# Tuning a nanobody against a bacterial DUF1330 protein

The target was a bacterial DUF1330 domain-containing protein: MEAYFIISYDIVDFETFQNYPPAVLGILQQYGGELLVSDTDAVVIEGERKMMHAIIKFPSQEMAMECFNSEEYQAVRAFRVNSTKDNTVIMAKAFNPNA

The starting nanobody, numbered sequentially rather than by an antibody scheme, was: EVQLVESGGGLVQPGGSLTLSCAASGSTSGIDIMAWYRQAPGKKRELVAGITRSGSTMYADSVKGRFTISRDNAKNSVYLQMNSLRAEDTAVYYCAVLLASSGYKFHWGQGTLVTVSS

Predicted starting complex, target first:
């Protein structure tokens, strides 16, 4: 039911990148998105990290994809894509052991 | 308001070394990534190096192996050790910080000139 974007990337152009977070936050909220993690200082327990790790919760996969595919989001997506490398953006379902 | 003051620029011969320093003051809570950019005459400003609070670093390909970024969180300061300097490293070097508040705002210092000339 609930869905999560699980996101990581390295920022290579901070000047361009700075336009992305302020532009995207309100768009997420329009689609019920809740920014749970936005962390440039994540602690490595095992493996390797990226410069940014983020998790965004949505009420459903449908709402998450509507946000991603929206004209509003797509208009600002370039700020992220053109300023970052080694992006991972995946959508995962909420864990519910009693479902 | 955060204020950034760079120092350590100057004239150096090719193959030489310089250390740039930048101290942040004012509203320094929320400083996350600290970085160095540079701008040569007639060119766009480019990222040189960045460092997170925990010390994770990244470098432009053109400076890897020659430049080292570091920071002192207690002093809200970031440093750039520049070794094996080349003429193409000549630029105004800018300190910058990313505030990890809602919106991730980016702030610039005034710049310090590095001239690499034989």
């Amino acid at each position: 039911m609930e869905a999560y974007f699980i996101i990581s990337y390295d920022i290579v152009d901070f000047e361009t990148f700075q336009n992305y977070p302020p532009a995207v936050l309100g768009i997420l909220q329009q689609y019920g998105g809740e920014l749970l993690v936005s962390d440039t200082d994540a602690v490595v327990i095992e493996g390797e990290r990226k410069m940014m790790h983020a998790i965004i919760k949505f009420p459903s996969q449908e709402m998450a994809m509507e946000c991603f595919n929206s004209e509003e989001y797509q208009a600002v997506r370039a700020f992220r894509v053109n300023s970052t490398k080694d992006n991972t953006v995946i959508m995962a379902k909420a864990f519910n052991p009693n479902a | 308001e955060v204020q950034l003051v760079e120092s350590g620029g100057g004239l150096v011969q090719p193959g030489g070394s310089l250390t740039l320093s930048c101290a942040a003051s004012g509203s320094t809570s929320g400083i996350d990534i600290m970085a160095w950019y540079r701008q040569a005459p007639g060119k766009k400003r480019e990222l040189v190096a960045g460092i997170t609070r925990s010390g994770s670093t990244m470098y432009a390909d053109s400076v890897k192996g020659r430049f080292t970024i570091s920071r002192d969180n207690a002093k809200n300061s970031v440093y750039l050790q520049m070794n094996s300097l080349r003429a193409e490293d000549t630029a105004v070097y800018y300190c910058a910080v990313l505030l990890a508040s809602s919106g991730y705002k980016f702030h610039w210092g005034q710049g310090t000139l590095v001239t690499v000339s034989s």

Every structure and effect on binding described here was predicted by computer, not measured.

## Across the CDR loops

The first mutant changed the nanobody's glycine 50 to lysine and serine 54 to glycine, both in CDR2. Computed binding went down. Neither this mutant nor the starting design could be placed reliably on the target, so no contacts explained the drop. The starting design remained the template, the best design so far and the basis for the next mutant.

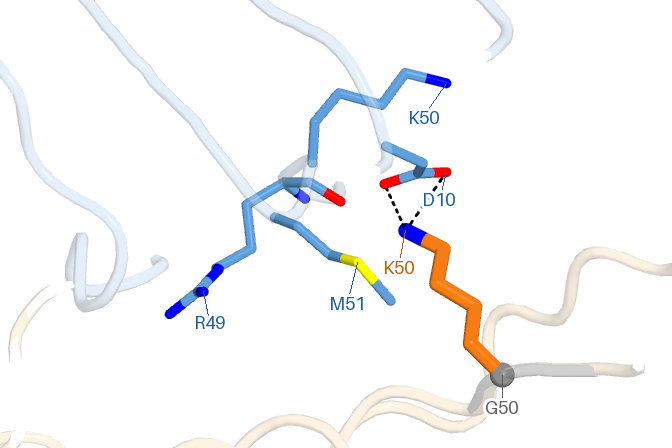
Glycine 50 to lysine, overlaid near target Asp10, Arg49, Lys50 and Met51, with the old residue gray, the new one orange and the target's residues blue. Throughout, dashed lines are the polar contacts of just the one model drawn; the text goes by what most predictions agree on, which may be fewer bonds.

In CDR1, changing isoleucine 33 to leucine and alanine 35 to arginine was expected to give a weaker binder. A long, charged arginine may have been hard to fit in place of alanine, but there was no trustworthy pose to check.

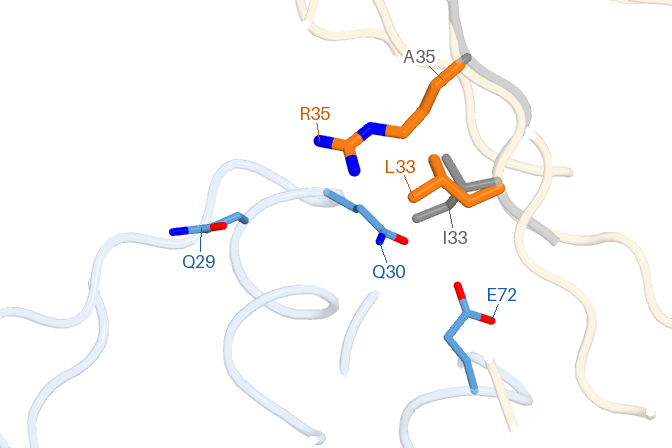
Isoleucine 33 to leucine and alanine 35 to arginine, overlaid near target Gln29, Gln30 and Glu72.

The next mutant touched every loop: aspartate 32 to tyrosine, serine 56 to glutamate and glycine 103 to valine. Computed binding fell, and the nanobody's placement stayed uncertain.

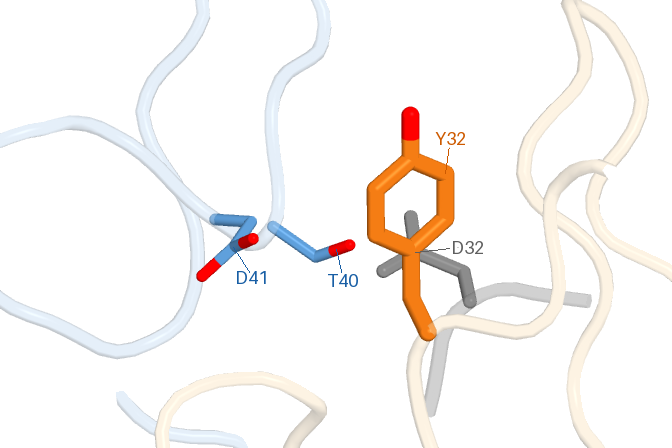
Aspartate 32 to tyrosine, beside target Thr40 and Asp41.

Isoleucine 33 to glutamine, paired with phenylalanine 106 to leucine in CDR3, lowered computed binding. Both changes reduced the loops' hydrophobic surface, though without a settled pose that was only a possible cause.

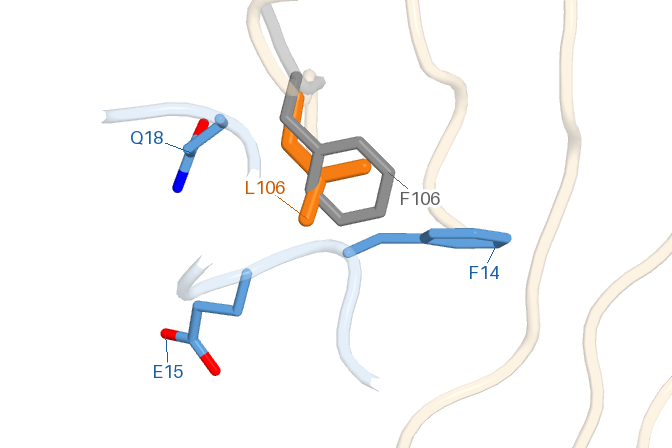
Phenylalanine 106 to leucine, with target Phe14, Glu15 and Gln18.

With threonine 52 changed to alanine and tyrosine 104 to aspartate, the nanobody was expected to be a weaker binder. Both side chains became smaller, but again there were no dependable contacts to interpret.

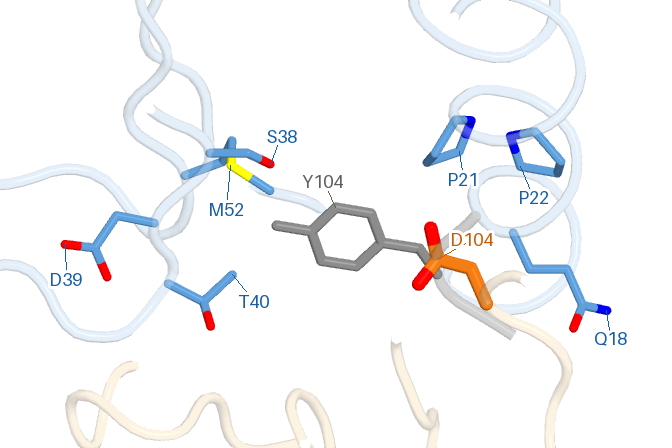
Tyrosine 104 to aspartate, among target residues including Pro21, Ser38, Asp39 and Met52.

Next came glycine 50 to valine, leucine 98 to valine and tyrosine 104 to tryptophan. Computed binding went up, and this mutant became the template. It also gave the first well-defined complex. The nanobody's Val50 rested against target Phe14 and Met51, and its Val98 also met Phe14. Its Trp104 spread across target Ile11, Phe14, Phe17, Gln18, Pro21, Thr40 and Met52. A broad indole ring and a valine in place of bare glycine plausibly suited this largely nonpolar patch, although no single change could take the credit.

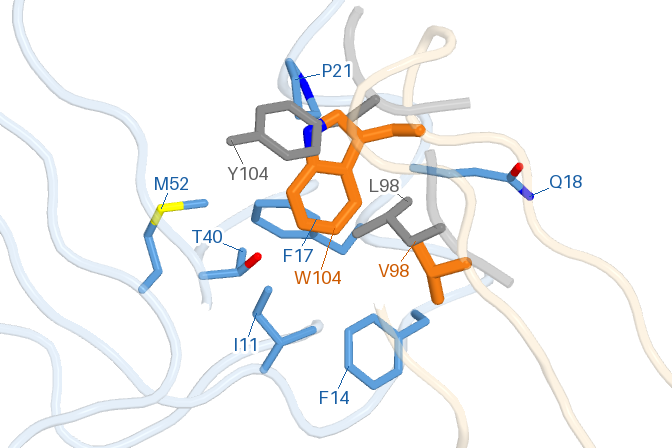
Tyrosine 104 to tryptophan and leucine 98 to valine, with target residues including Phe14, Phe17, Pro21 and Met52.

## Around the target's Phe14

Changing isoleucine 33 to leucine, valine 98 to leucine and tryptophan 104 to tyrosine left computed binding about the same, so the template stayed. Leu33 kept the contacts with target Phe14 and Thr40 and added Met51, while Leu98 had no stable partner. Tyr104 covered less of the target than tryptophan but hydrogen-bonded to its Ser38. The nanobody's Asp32 also gained a hydrogen bond to target Thr40, and its Leu47 left target Val12. The gains may have offset the lost packing. Evidently tryptophan was not essential in this combination.

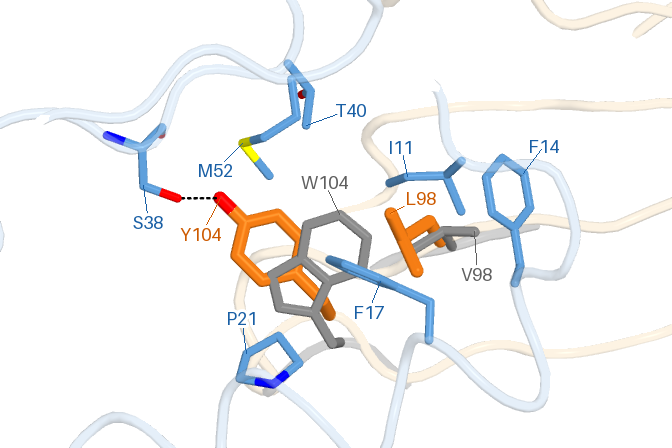
Tryptophan 104 to tyrosine and valine 98 to leucine, with target residues including Phe14, Pro21, Ser38 and Met52.

A mutant combining valine 50 to isoleucine, serine 54 to glycine and phenylalanine 106 to glutamate was expected to be a much weaker binder. It no longer had a reliable pose. In the template, Val50 lay against target Phe14 and Met51, Ser54 hydrogen-bonded to target Asp41, and Phe106 touched target Phe14 and Glu15. Putting an acid beside that ring and that glutamate was a plausible liability, but either CDR2 change could have contributed.

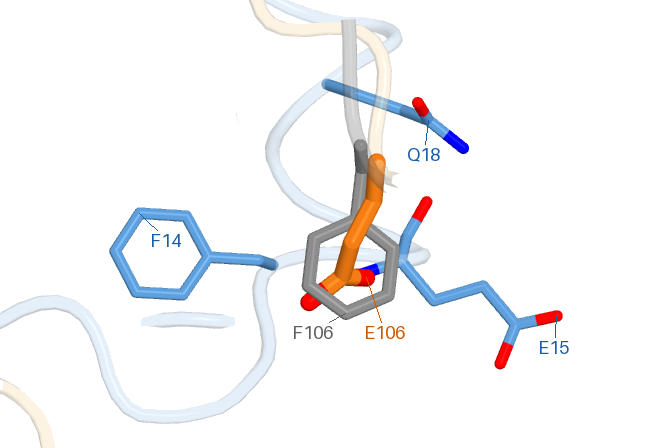
Phenylalanine 106 to glutamate, near target Phe14, Glu15 and Gln18.

When serine 54 went to tyrosine and valine 98 to tryptophan, computed binding went down. The smaller residues had sat against target Asp41 and Phe14, respectively. Large rings may have crowded those sites, though the mutant's placement was too uncertain to tell.

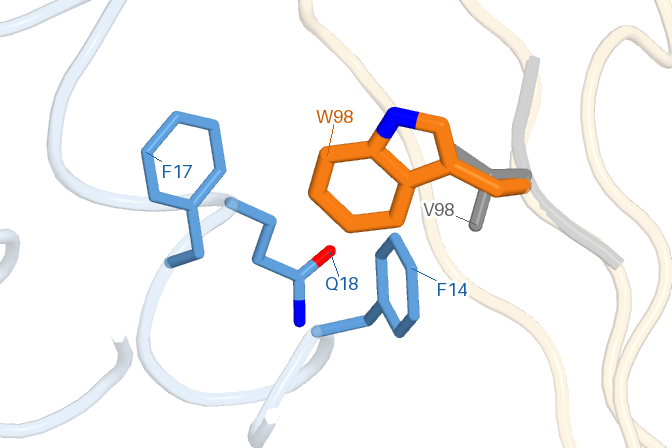
Valine 98 to tryptophan, near target Phe14, Phe17 and Gln18.

## CDR2 and the target's loops

Changing serine 54 to alanine and serine 56 to aspartate was expected to make a stronger binder, and both changes entered the template. Ser56 had only grazed target Asp41 and Arg49, whereas Asp56 formed a salt bridge with that arginine and leaned on target Met51. Ala54 gave up serine's hydrogen bonds to target Asp41 and kept just a light touch on the target's loops. The new charge pair may have outweighed that loss.

The pose shifted as well. The nanobody's framework Tyr37 left target Phe14 to hydrogen-bond with Gln18, its Leu47 traded target Val12 for Glu15, and its Arg53 settled against target Asp41.

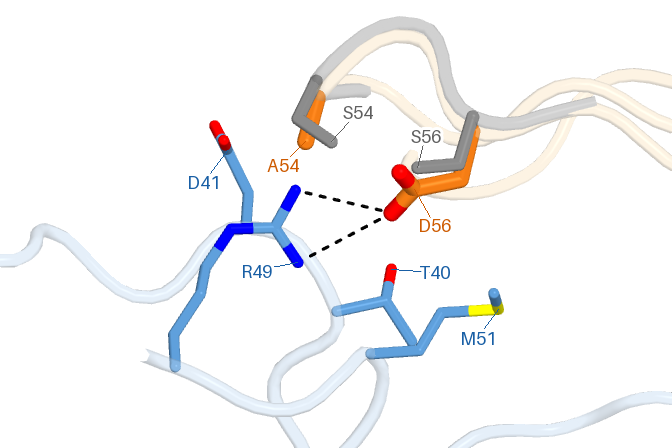
Serine 54 to alanine and serine 56 to aspartate, overlaid near target Thr40, Asp41, Arg49 and Met51.

## CDR3 and the target's helix

Alanine 35 to threonine together with phenylalanine 106 to histidine sent computed binding down. Thr35 reached target Phe14, where alanine had made no lasting contact. His106 gave up phenylalanine's contact with Phe14 and instead touched and hydrogen-bonded to target Gln18. These reasonable-looking contacts did not explain the decline.

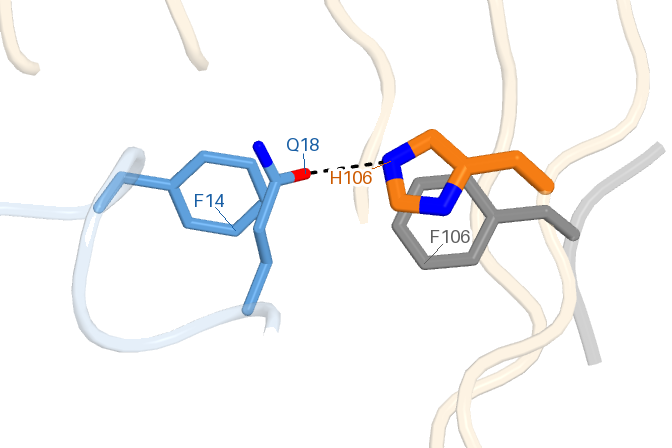
Phenylalanine 106 to histidine, with target Phe14 and Gln18.

Phenylalanine 106 to histidine was then paired with valine 98 to leucine. Computed binding hardly moved, and the template was kept. His106 again exchanged target Phe14 for Gln18. Leu98 brushed target Phe14, which valine had no longer held in this template, while the nanobody's Trp104 lost touch with it. A polar gain seemed to balance a hydrophobic loss.

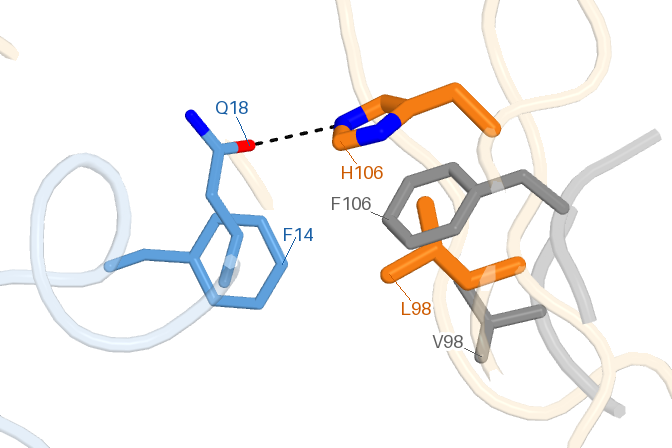
Phenylalanine 106 to histidine and valine 98 to leucine, beside target Phe14 and Gln18.

## CDR2 around the target's Met51

The next mutant changed threonine 52 to asparagine, arginine 53 to threonine and aspartate 56 to arginine. Computed binding dropped sharply, and no reliable pose remained. Thr52 had nestled against target Thr40 and Met51, and Arg53 against target Asp41. The charge reversal at position 56 would have replaced the salt bridge to target Arg49 with repulsion, a likely cause that was never tested alone.

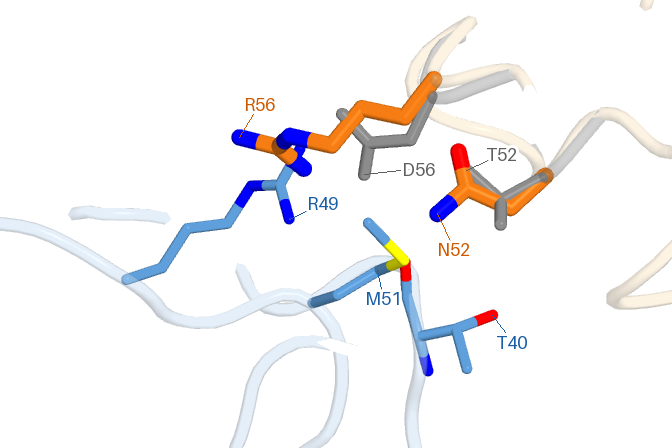
Aspartate 56 to arginine and threonine 52 to asparagine, overlaid near target Thr40, Arg49 and Met51.

With threonine 52 to lysine, methionine 58 to phenylalanine and serine 102 to glycine, the design was expected to be a far weaker binder. Its placement also became uncertain. Ser102 had lacked a regular partner, but Met58 had rested on target Ile11 and Phe14. A rigid ring there, or a long, charged lysine in threonine's spot beside target Met51, may have fitted poorly.

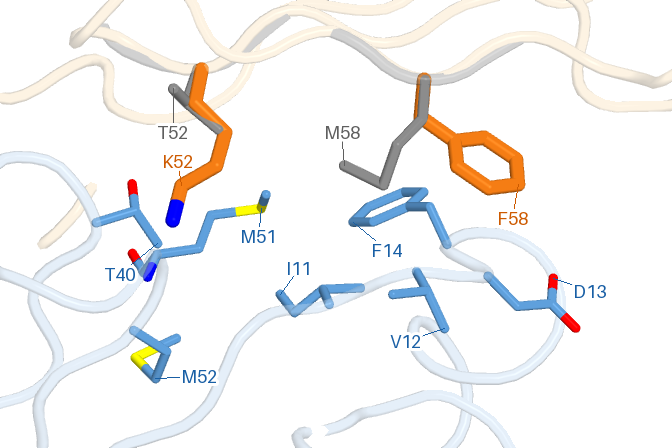
Methionine 58 to phenylalanine and threonine 52 to lysine, overlaid near target residues including Ile11, Phe14, Thr40 and Met51.

Changing alanine 35 to threonine and threonine 52 to serine brought computed binding down steeply, leaving no clear pose. Serine kept the hydroxyl but lacked threonine's methyl group, which may have mattered against target Thr40 and Met51. However, Thr35 had appeared in an earlier mutant with lower computed binding, so it too was a suspect.

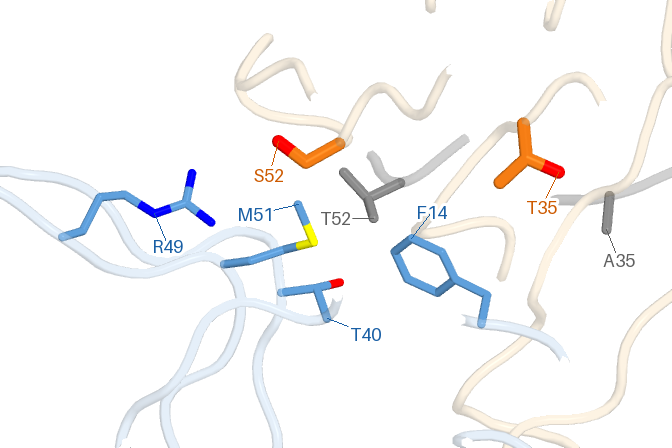
Threonine 52 to serine and alanine 35 to threonine, with target Phe14, Thr40, Arg49 and Met51.

Aspartate 32 to alanine came with methionine 58 to valine. Computed binding rose, making this the template. Asp32 had been close to the target's Asp39, so neutral alanine, which only skimmed target Thr40, probably eased a repulsion. Val58 kept the contact with target Phe14 and swapped Ile11 for Met51, and the nanobody's Leu47 gained a backbone hydrogen bond to target Glu15. The benefit could have come from charge, packing or both.

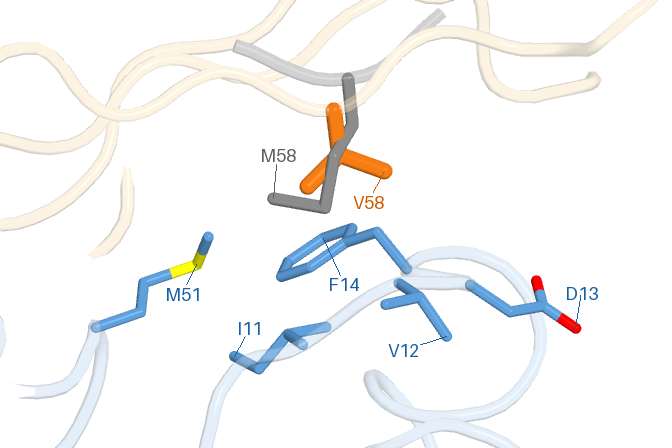
Methionine 58 to valine, with target Ile11, Val12, Asp13, Phe14 and Met51.

## CDR3 near the target's Phe14 and Gln18

A mutant carrying leucine 99 to arginine and phenylalanine 106 to histidine was expected to be a weaker binder. Neither residue at position 99 engaged the target consistently. Phe106 had lain against both Phe14 and Gln18 of the target, while His106 only brushed Gln18. Packing was apparently lost with no hydrogen bond in return, though the arginine might also have acted indirectly.

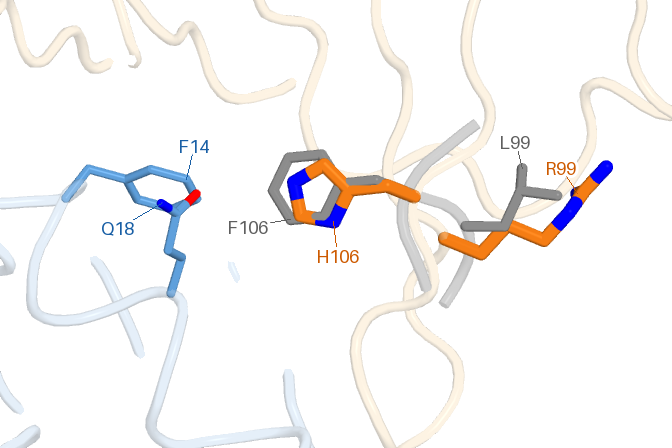
Phenylalanine 106 to histidine and leucine 99 to arginine, with target Phe14 and Gln18.

Valine 98 to leucine and phenylalanine 106 to histidine were then tried on the current template. Computed binding went up, and both changes were kept. Leu98 settled against target Phe14, which valine had not steadily reached, and His106 touched and hydrogen-bonded to target Gln18. The nanobody's Trp104 left target Phe14 and Phe17 for packing and a hydrogen bond at Ser38, and its Ala54 backbone bonded to target Asp41.

Leucine may have covered the hydrophobic surface that histidine vacated. The same pair had made little difference before Ala32 and Val58 arrived, so its predicted value depended on the rest of the nanobody.

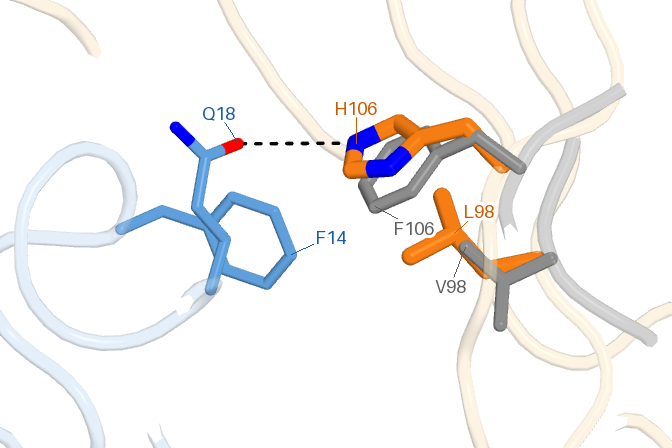
Phenylalanine 106 to histidine and valine 98 to leucine, near target Phe14 and Gln18.

## The whole interface

That last mutant was the best overall, with a confidently modelled interface, and was expected to be a far stronger binder than the start. It carried Ala32, Val50, Ala54, Asp56, Val58, Trp104 and His106, with the original Leu98 restored.

Its sequence was: EVQLVESGGGLVQPGGSLTLSCAASGSTSGIAIMAWYRQAPGKKRELVAVITRAGDTVYADSVKGRFTISRDNAKNSVYLQMNSLRAEDTAVYYCAVLLASSGWKHHWGQGTLVTVSS

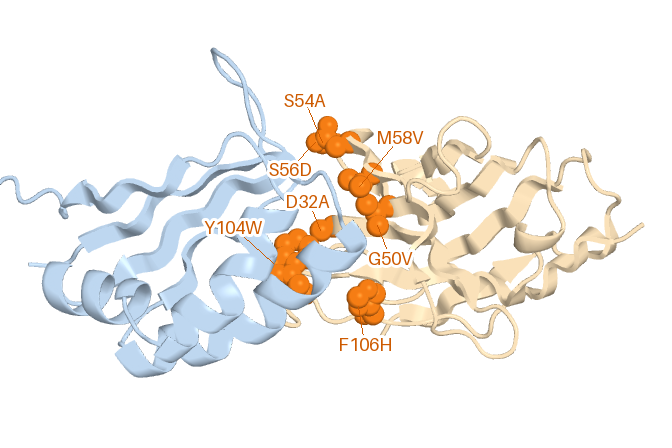
The final complex, with the target pale blue, the nanobody pale orange and side chains that differ from the start as orange spheres.

The predictions favored a hydrophobic cradle for the target's Phe14, built from the nanobody's Ile33, Leu47, Val50, Val58 and Leu98. At binder position 104 they favored an aromatic residue able to cover target Pro21 and Met52 and hydrogen-bond to Ser38. Tryptophan filled that role, and tyrosine did comparably in one combination.

Around that core, they favored matched polar partners: binder Asp56 opposite target Arg49, binder Thr52 against target Thr40 and Met51, and small, neutral residues at binder positions 32 and 54 near the target's Asp39 and Asp41. The binder's Tyr37 and His106 hydrogen-bonded to target Gln18, but histidine was part of a predicted gain only alongside Leu98, Ala32 and Val58.

Computed binding fell in mutants that replaced the binder's Thr52, enlarged Ala35, put a positive charge at 56 or an acid at 106, or placed bulky rings at 54 and 98. Each of those changes came with others, so they are best treated as cautions for this target rather than firm rules.